# Mutating a minibinder against the FtsK domain of TraSA

The surface covered by the binder lay on the FtsK domain of the transfer protein TraSA from Streptomyces ambofaciens. It spanned helices, strands and loops, and mixed nonpolar alanine, valine and leucine side chains with histidines, arginines and acidic residues.

Target sequence: DGAVHYRDYRAVPHGLTLGATESGKSVYQRNLVAGLAPHHVALVGIDCKQGVELFPLARRFSALADNPDTALDLLEALVGHMEDVYQLIRAEQRISVAVPDAEIAADIWDLREDLRPVPVVVLVDEVAELALFATKDEEKRRDRIITALVRLAQLGRAAGIYLEICGQRFGSELGKGITMLRAQLTGRTAHRVNDETSAN

Starting binder, 67 residues: MSEKRKKQFLQFLISKGAEYEDNPHELVLEILKKAEKKFADLSDEEIDKKFEEFKDMTLKEIKEALS

Modelled complex:
């Protein structure tokens, strides 16, 4: 399963996994990490609820956030990385009369191996935890987190940044930015979902 | 170290983690802590030189270089 998901990222870069319980979600996450573990890929984990699900797998993660402030730092760093990779891809586009269209780089996989950035998979254990806020400052932080996730979902594929978003719920009740993010997550996995509207 | 530079360094360390599979997140946190102290008074140019120095190092080597 992990090997299949890794291979699918080039075609279906971002996935949403919904579950009513931790059991199905936990199995999926462990299988995903195990399948990615032997590959040259950076895993970034975000587990802001309790850390319980991702910390047993922590040895494979290149970075692991257990609170929204660290999660924001990681996500905005990834947006910056994405922008740098886009610049690299554009610099490697060879647009000249001597270079035919077939050599135009469109994503990291078109780059020479020695120039290719390491692909990154971002695993978010419970996205609803990133939507929580009680203060105006926390709301601004939440908005920045969601904005970063949306940008990564919209633009990350070419830069080799892939999202695995998990949660028990992922509907409009979490806010409008969450709805926009959901629209970008074309890979869907459901584990005992209680709300059929989440499947659409 | 500025907020922008902290994020750039974090992005760099995340990429390095793919090359080291045993508890890289712990090394990343230790390195960030050390770098905040060591880079506090460095110019942007000096920080860029550090990134270039670290480019071919493992996370373990980077941690030792910041000790």
């Amino acid at each position: 399963d992990g090997a299949v998901h890794y291979r699918d990222y080039r075609a279906v870069p971002h996935g949403l996994t919904l579950g009513a319980t931790e059991s199905g979600k936990s199995v999926y996450q462990r299988n995903l990490v195990a399948g990615l573990a032997p590959h040259h890929v950076a895993l970034v984990g975000i587990d802001c609820k309790q850390g319980v699900e991702l910390f047993p797998l922590a040895r494979r993660f290149s970075a692991l956030a257990d609170n929204p402030d660290t999660a924001l730092d990681l996500l905005e760093a990834l947006v910056g990385h994405m922008e740098d990779v886009y610049q690299l891809i554009r610099a490697e586009q060879r647009i000249s009369v001597a270079v035919p269209d077939a050599e135009i780089a469109a994503d990291i996989w078109d780059l020479r191996e020695d120039l290719r950035p390491v692909p990154v998979v971002v695993l978010v254990d419970e996205v609803a935890e990133l939507a929580l806020f009680a203060t105006k400052d926390e709301e601004k932080r939440r908005d920045r987190i969601i904005t970063a996730l949306v940008r990564l979902a919209q633009l990350g594929r070419a830069a080799g940044i892939y999202l695995e978003i998990c949660g028990q719920r992922f509907g409009s009740e979490l806010g409008k930015g969450i709805t926009m993010l959901r629209a970008q997550l074309t890979g869907r996995t459901a584990h005992r979902v209680n709300d059929e509207t989440s499947a659409n | 170290m500025s907020e922008k530079r902290k994020k750039q360094f974090l992005q760099f360390l995340i990429s390095k983690g793919a090359e080291y599979e045993d508890n890289p997140h712990e090394l990343v946190l230790e390195i960030l802590k050390k770098a905040e102290k060591k880079f506090a008074d460095l110019s942007d140019e000096e920080i860029d030189k550090k990134f270039e120095e670290f480019k071919d190092m493992t996370l373990k080597e980077i941690k030792e270089a910041l000790s």

All structures were predicted by computer, and all outcomes were calculated from the modelled interfaces rather than measured. Each variant was made from the template, the best design so far. The first template, the starting binder, had no reliably predicted position on the target.

1. Mutating lysine 7 to isoleucine and valine 28 to histidine left predicted affinity as poor as before. The binder's first helix lost a charge and its second gained a polar ring, but no dependable binding mode emerged. The template was unchanged.

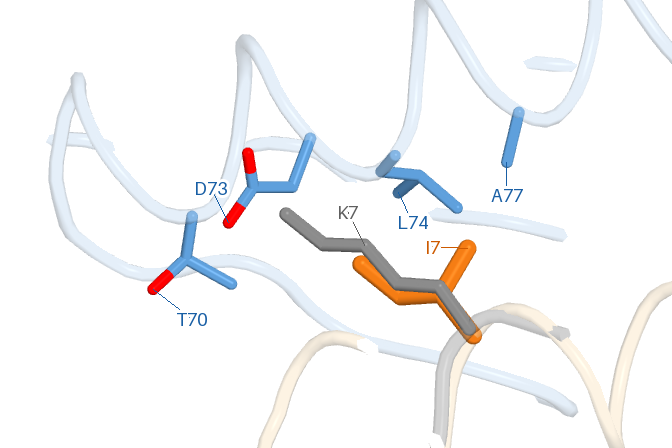
Lysine 7 to isoleucine near target Asp73, Leu74 and Ala77, with the old side chain gray, the new one orange and target residues blue. Only one of the repeated predictions is pictured each time, with dashes for its possible hydrogen bonds; the text follows the consensus of the predictions, so the two can differ.

2. With glycine 17 changed to leucine, glutamate 21 to aspartate and aspartate 22 to glutamate, computed binding stayed flat. Despite added bulk in the first helix and swapped acids in the following loop, the binder still could not be placed with confidence. None of these mutations was kept.

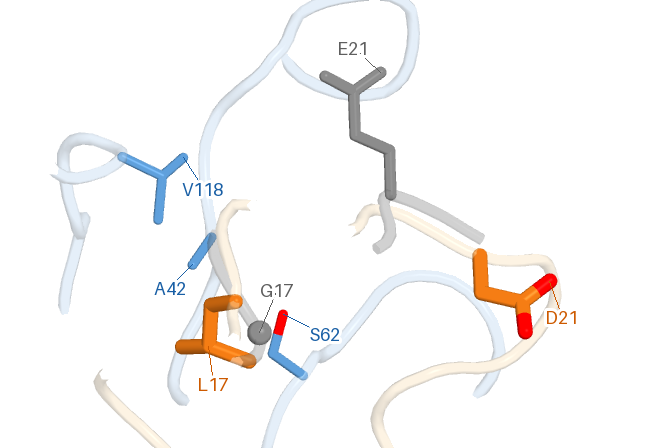
Glycine 17 to leucine and glutamate 21 to aspartate, with target Ala42, Ser62 and Val118.

3. In silico, mutating asparagine 23 to glycine, histidine 25 to asparagine and valine 28 to isoleucine improved affinity over the template. The binder now took up a defined position. In its second helix, Asn25 and Ile28 formed main-chain hydrogen bonds with the backbones of target Arg59 and Ser62, respectively, and Ile28 rested against target Ser62 and Ala63. Gly23, in the loop, grazed target Arg59. Glycine's flexibility may have helped the backbones meet, although no mutation was tested alone. This variant became the template.

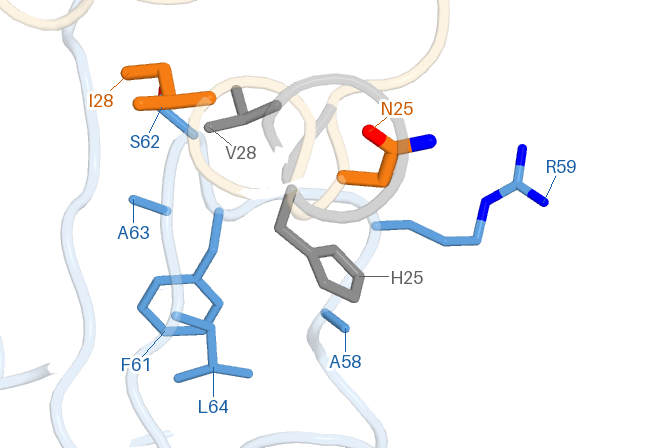
Histidine 25 to asparagine and valine 28 to isoleucine, with target Arg59, Ser62 and Ala63.

4. Changing tyrosine 20 to methionine and proline 24 to glutamine was predicted to be highly unfavorable for binding. The loop residue Tyr20 had leaned on target Arg60, while Pro24 had skimmed target residues 58 to 61. The variant had no reliable placement, perhaps for want of the aromatic ring or of proline's rigidity, and was discarded.

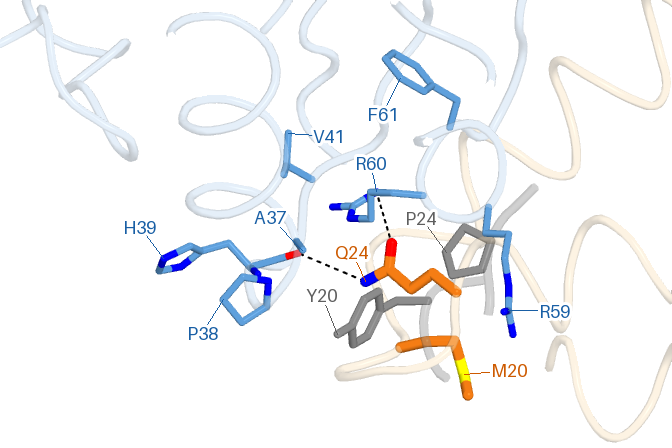
Tyrosine 20 to methionine and proline 24 to glutamine, with target His39, Arg59 and Arg60.

5. Predicted affinity for the proline 24 to tyrosine variant probably went down. Proline's light contacts gave way to an uncertain binding mode. Proline often suits the start of a helix, so its value here may have been structural. The template retained it.

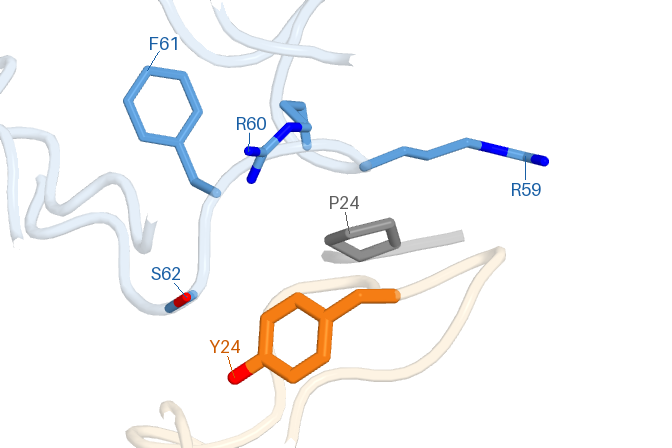
Proline 24 to tyrosine, with target Arg59, Arg60, Phe61 and Ser62.

6. Mutating glutamine 11 to lysine, isoleucine 14 to tyrosine and serine 15 to glutamine greatly weakened predicted affinity. In the template's first helix, Gln11 had hydrogen-bonded to target Asp84 and the Gly80 backbone, Ile14 had nestled against target Ala77, Leu78 and His81, and Ser15 had brushed that histidine. No convincing complex remained to show which change mattered, and all three were dropped.

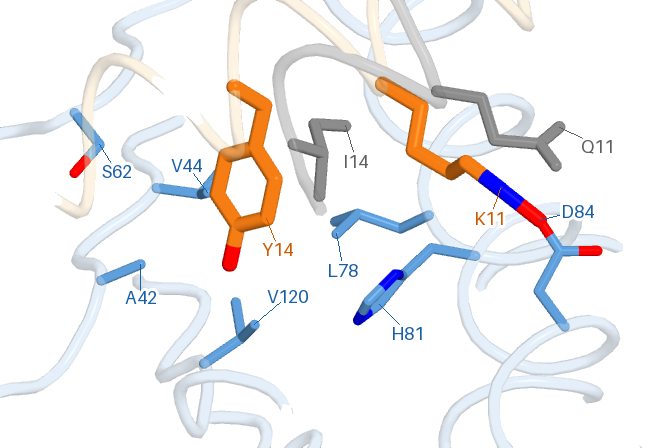
Glutamine 11 to lysine and isoleucine 14 to tyrosine, with target Leu78, His81 and Asp84.

7. When asparagine 25 was changed to methionine and glutamate 26 to phenylalanine, modelled binding probably fell. Met25 lay against target Ala58, and Phe26 reached target Phe55, Ala58 and Leu64, whereas glutamate had only grazed target Ser62. However, position 25 lost its backbone bond to target Arg59, and binder Lys7 its salt bridge to target Glu76. The added nonpolar contact may not have repaid these losses, and the template stood.

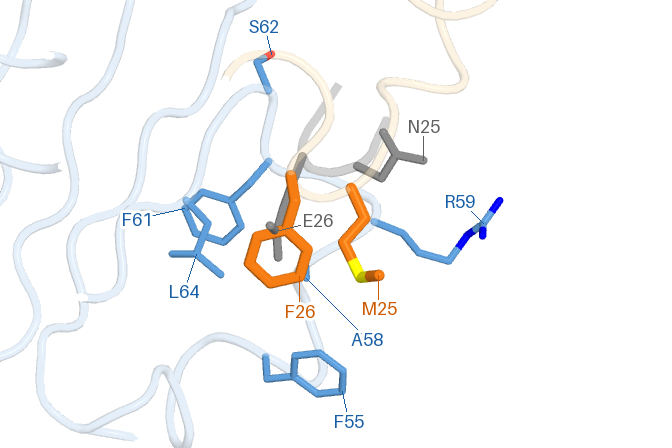
Asparagine 25 to methionine and glutamate 26 to phenylalanine, with target Phe55, Ala58 and Leu64.

8. The computed affinity of the isoleucine 14 to methionine variant declined sharply relative to the template. Isoleucine had fitted against target Ala77, Leu78 and His81, but with methionine the binder found no dependable position. Both residues are nonpolar, which suggested that the compact, branched shape mattered. Ile14 was retained.

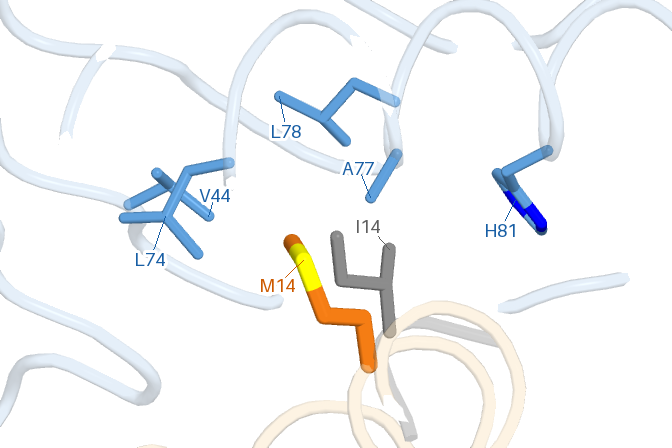
Isoleucine 14 to methionine, with target Val44, Ala77, Leu78 and His81.

9. Mutating glutamate 19 to aspartate was predicted to be favorable for binding. This shortened a side chain at the end of the first helix while preserving its charge. Neither residue touched the target consistently, so the contacts did not explain the gain. Asp19 entered the template.

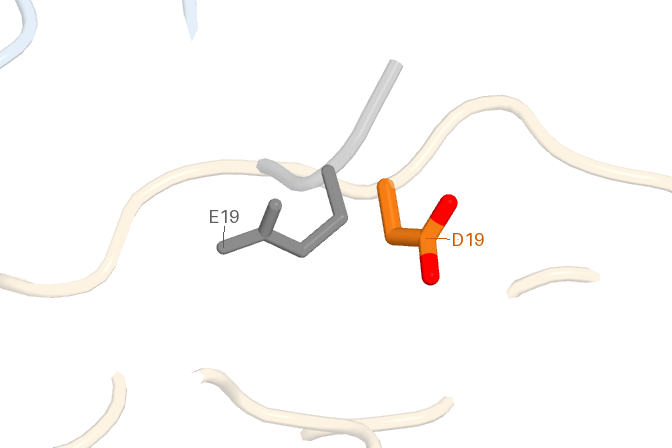
Glutamate 19 to aspartate, with no target residue near enough to draw.

10. Predicted affinity for the asparagine 25 to isoleucine variant dropped steeply. In the current template, Asn25 made only glancing contacts around target Arg59 and Ser62, yet its replacement left the binder without a clear placement. A branched, nonpolar side chain may have fitted poorly so near the target backbone. Asparagine stayed.

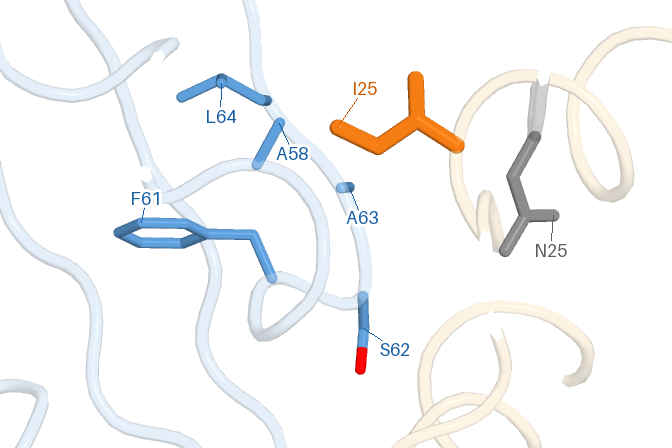
Asparagine 25 to isoleucine, with target Ala58, Phe61, Ser62 and Ala63.

11. Mutating leucine 10, glutamine 11 and tyrosine 20 each to phenylalanine weakened predicted affinity. The binder shifted. Of target Asp73, Leu74 and Ala77, position 10 kept only Leu74, while position 20 moved from the edge of target His40 onto Arg60. Phe11 met target Ala77, Leu78 and His81 but could not supply glutamine's hydrogen bonds. Salt bridges from binder Lys6 and Lys7 to target Asp73 and Glu76 also disappeared. The losses plausibly outweighed the new packing, and the variant was set aside.

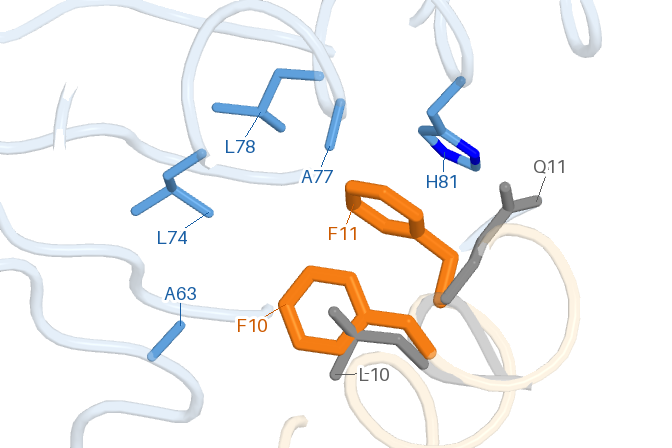
Leucine 10 and glutamine 11 to phenylalanine, with target Leu74, Ala77, Leu78 and His81.

12. With proline 24 changed to tryptophan and isoleucine 28 to leucine, computed binding went down. Trp24 found no lasting partner, whereas proline had brushed target Arg59. Leu28 preserved the backbone bond to target Ser62 but no longer reached Ala63. Either the missing proline or the reduced packing could have been responsible, and neither mutation was kept.

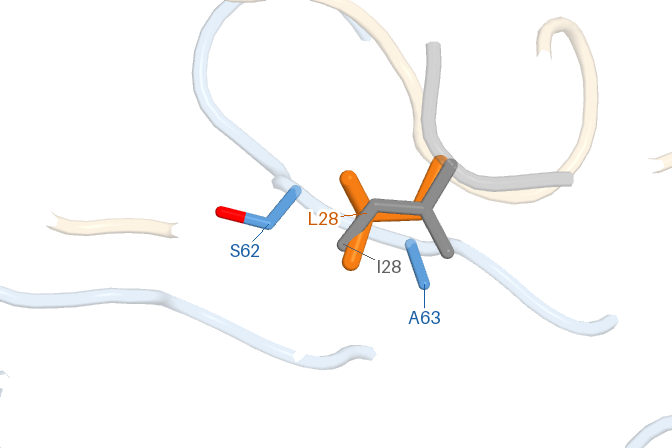
Isoleucine 28 to leucine, with target Ser62 and Ala63.

13. In silico, mutating glutamine 11 to tyrosine and lysine 49 to glutamate improved affinity greatly over the template. Tyr11 gave up glutamine's hydrogen bonds, lay against target His81 and Val120, and hydrogen-bonded to the backbone of target Val118. The binder shifted, so that its Gln8 bonded to target Asp84 and its Ile14 reached target Val44. Position 49, in the third helix, had no persistent contact before or after. Tyrosine, which combines a ring for packing with a hydroxyl for bonding, was therefore the likelier cause, though it was not tested alone. Both mutations entered the template.

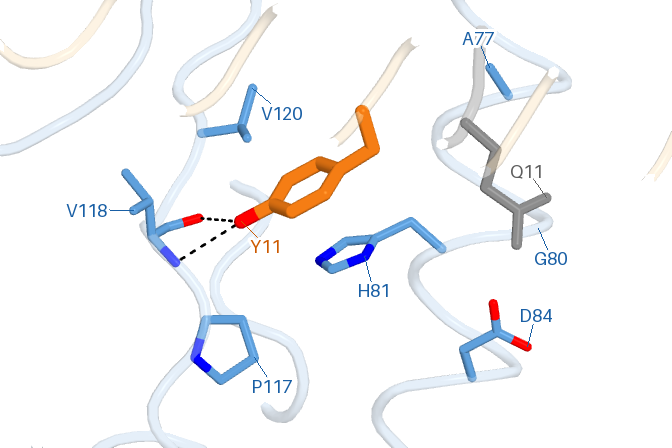
Glutamine 11 to tyrosine, with target His81, Asp84, Val118 and Val120.

14. Changing tyrosine 11 to methionine, alanine 18 to histidine and aspartate 22 to tryptophan was predicted to be strongly unfavorable. Met11 lost the bond to target Val118. His18 hydrogen-bonded to target His40 but forfeited alanine's close fit against target His40, Val41 and Ala42. In the loop, Trp22 merely skimmed target Arg59, with which aspartate had formed a salt bridge. Any of these losses might have contributed, and the template was unchanged.

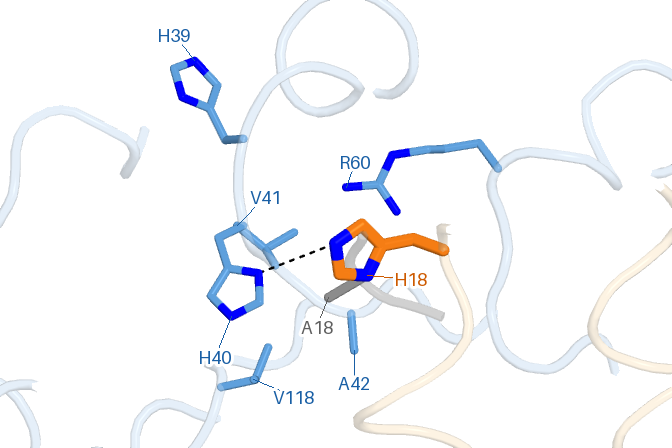
Alanine 18 to histidine, with target His40, Val41, Ala42 and Arg60.

15. Predicted affinity for the variant combining lysine 7 to histidine and tyrosine 20 to tryptophan went down. His7 kept lysine's contacts with target Glu76 and Ala77, and Trp20, like tyrosine, only grazed the target around Arg60. Elsewhere, binder Glu3 approached the like charges of target Asp73 and Glu76, binder Tyr11 left target Val120, and binder Gly23 lost a backbone bond to target Arg59. These indirect changes may have caused the decline. Neither mutation was kept.

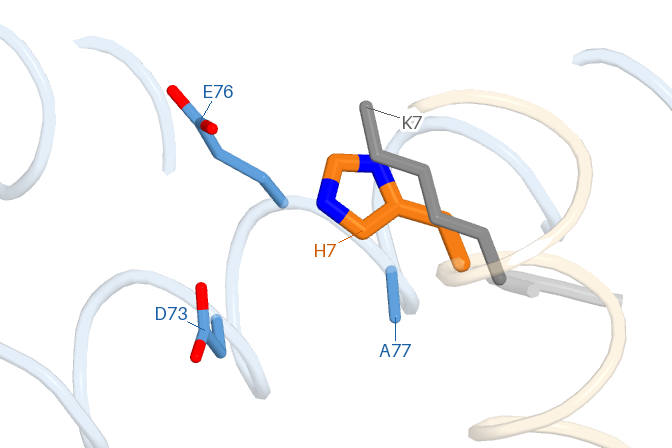
Lysine 7 to histidine, with target Asp73, Glu76 and Ala77.

The best design was variant 13, which had acquired Tyr11, Asp19, Gly23, Asn25, Ile28 and Glu49. Its predicted binding was far better than that of the starting binder, and its interface was modelled with moderate confidence.

Final sequence: MSEKRKKQFLYFLISKGADYEDGPNELILEILKKAEKKFADLSDEEIDEKFEEFKDMTLKEIKEALS

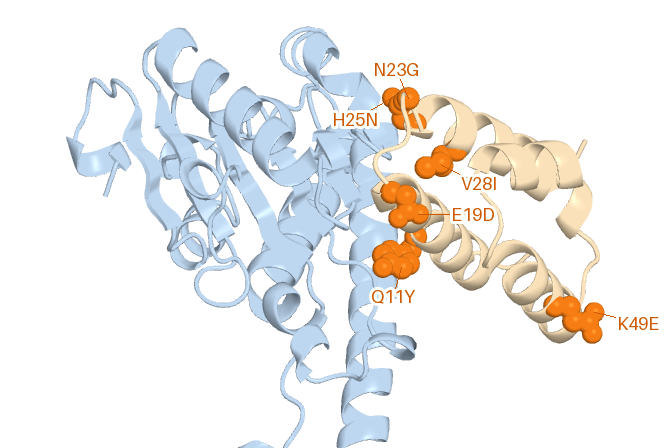
The final complex, with the target pale blue, the binder pale orange and side chains that differ from the start as orange spheres.

The predictions favored a binder whose first helix carried most of the packing. It had leucine at position 10 against target Leu74 and Ala77, a hydrogen-bonding aromatic residue at 11 against target His81, Val118 and Val120, branched isoleucine at 14 against target Val44, Ser62 and Ala63, and small alanine at 18 beside target residues 40 to 42. Around these, binder Gln8, Asp19 and Asp22 supplied polar partners for target Asp84, His40 and Arg59, respectively. Binder Gly23 and Asn25 bonded backbone to backbone with target Arg59 and Phe61, while binder Pro24 and Ile28 rested on target Ser62.

The predictions most clearly disfavored methionine at binder position 14 and isoleucine at 25, each tested alone. With less certainty, they also argued against replacing Pro24, placing a purely nonpolar side chain at 11, or adding bulk at 18 and 22.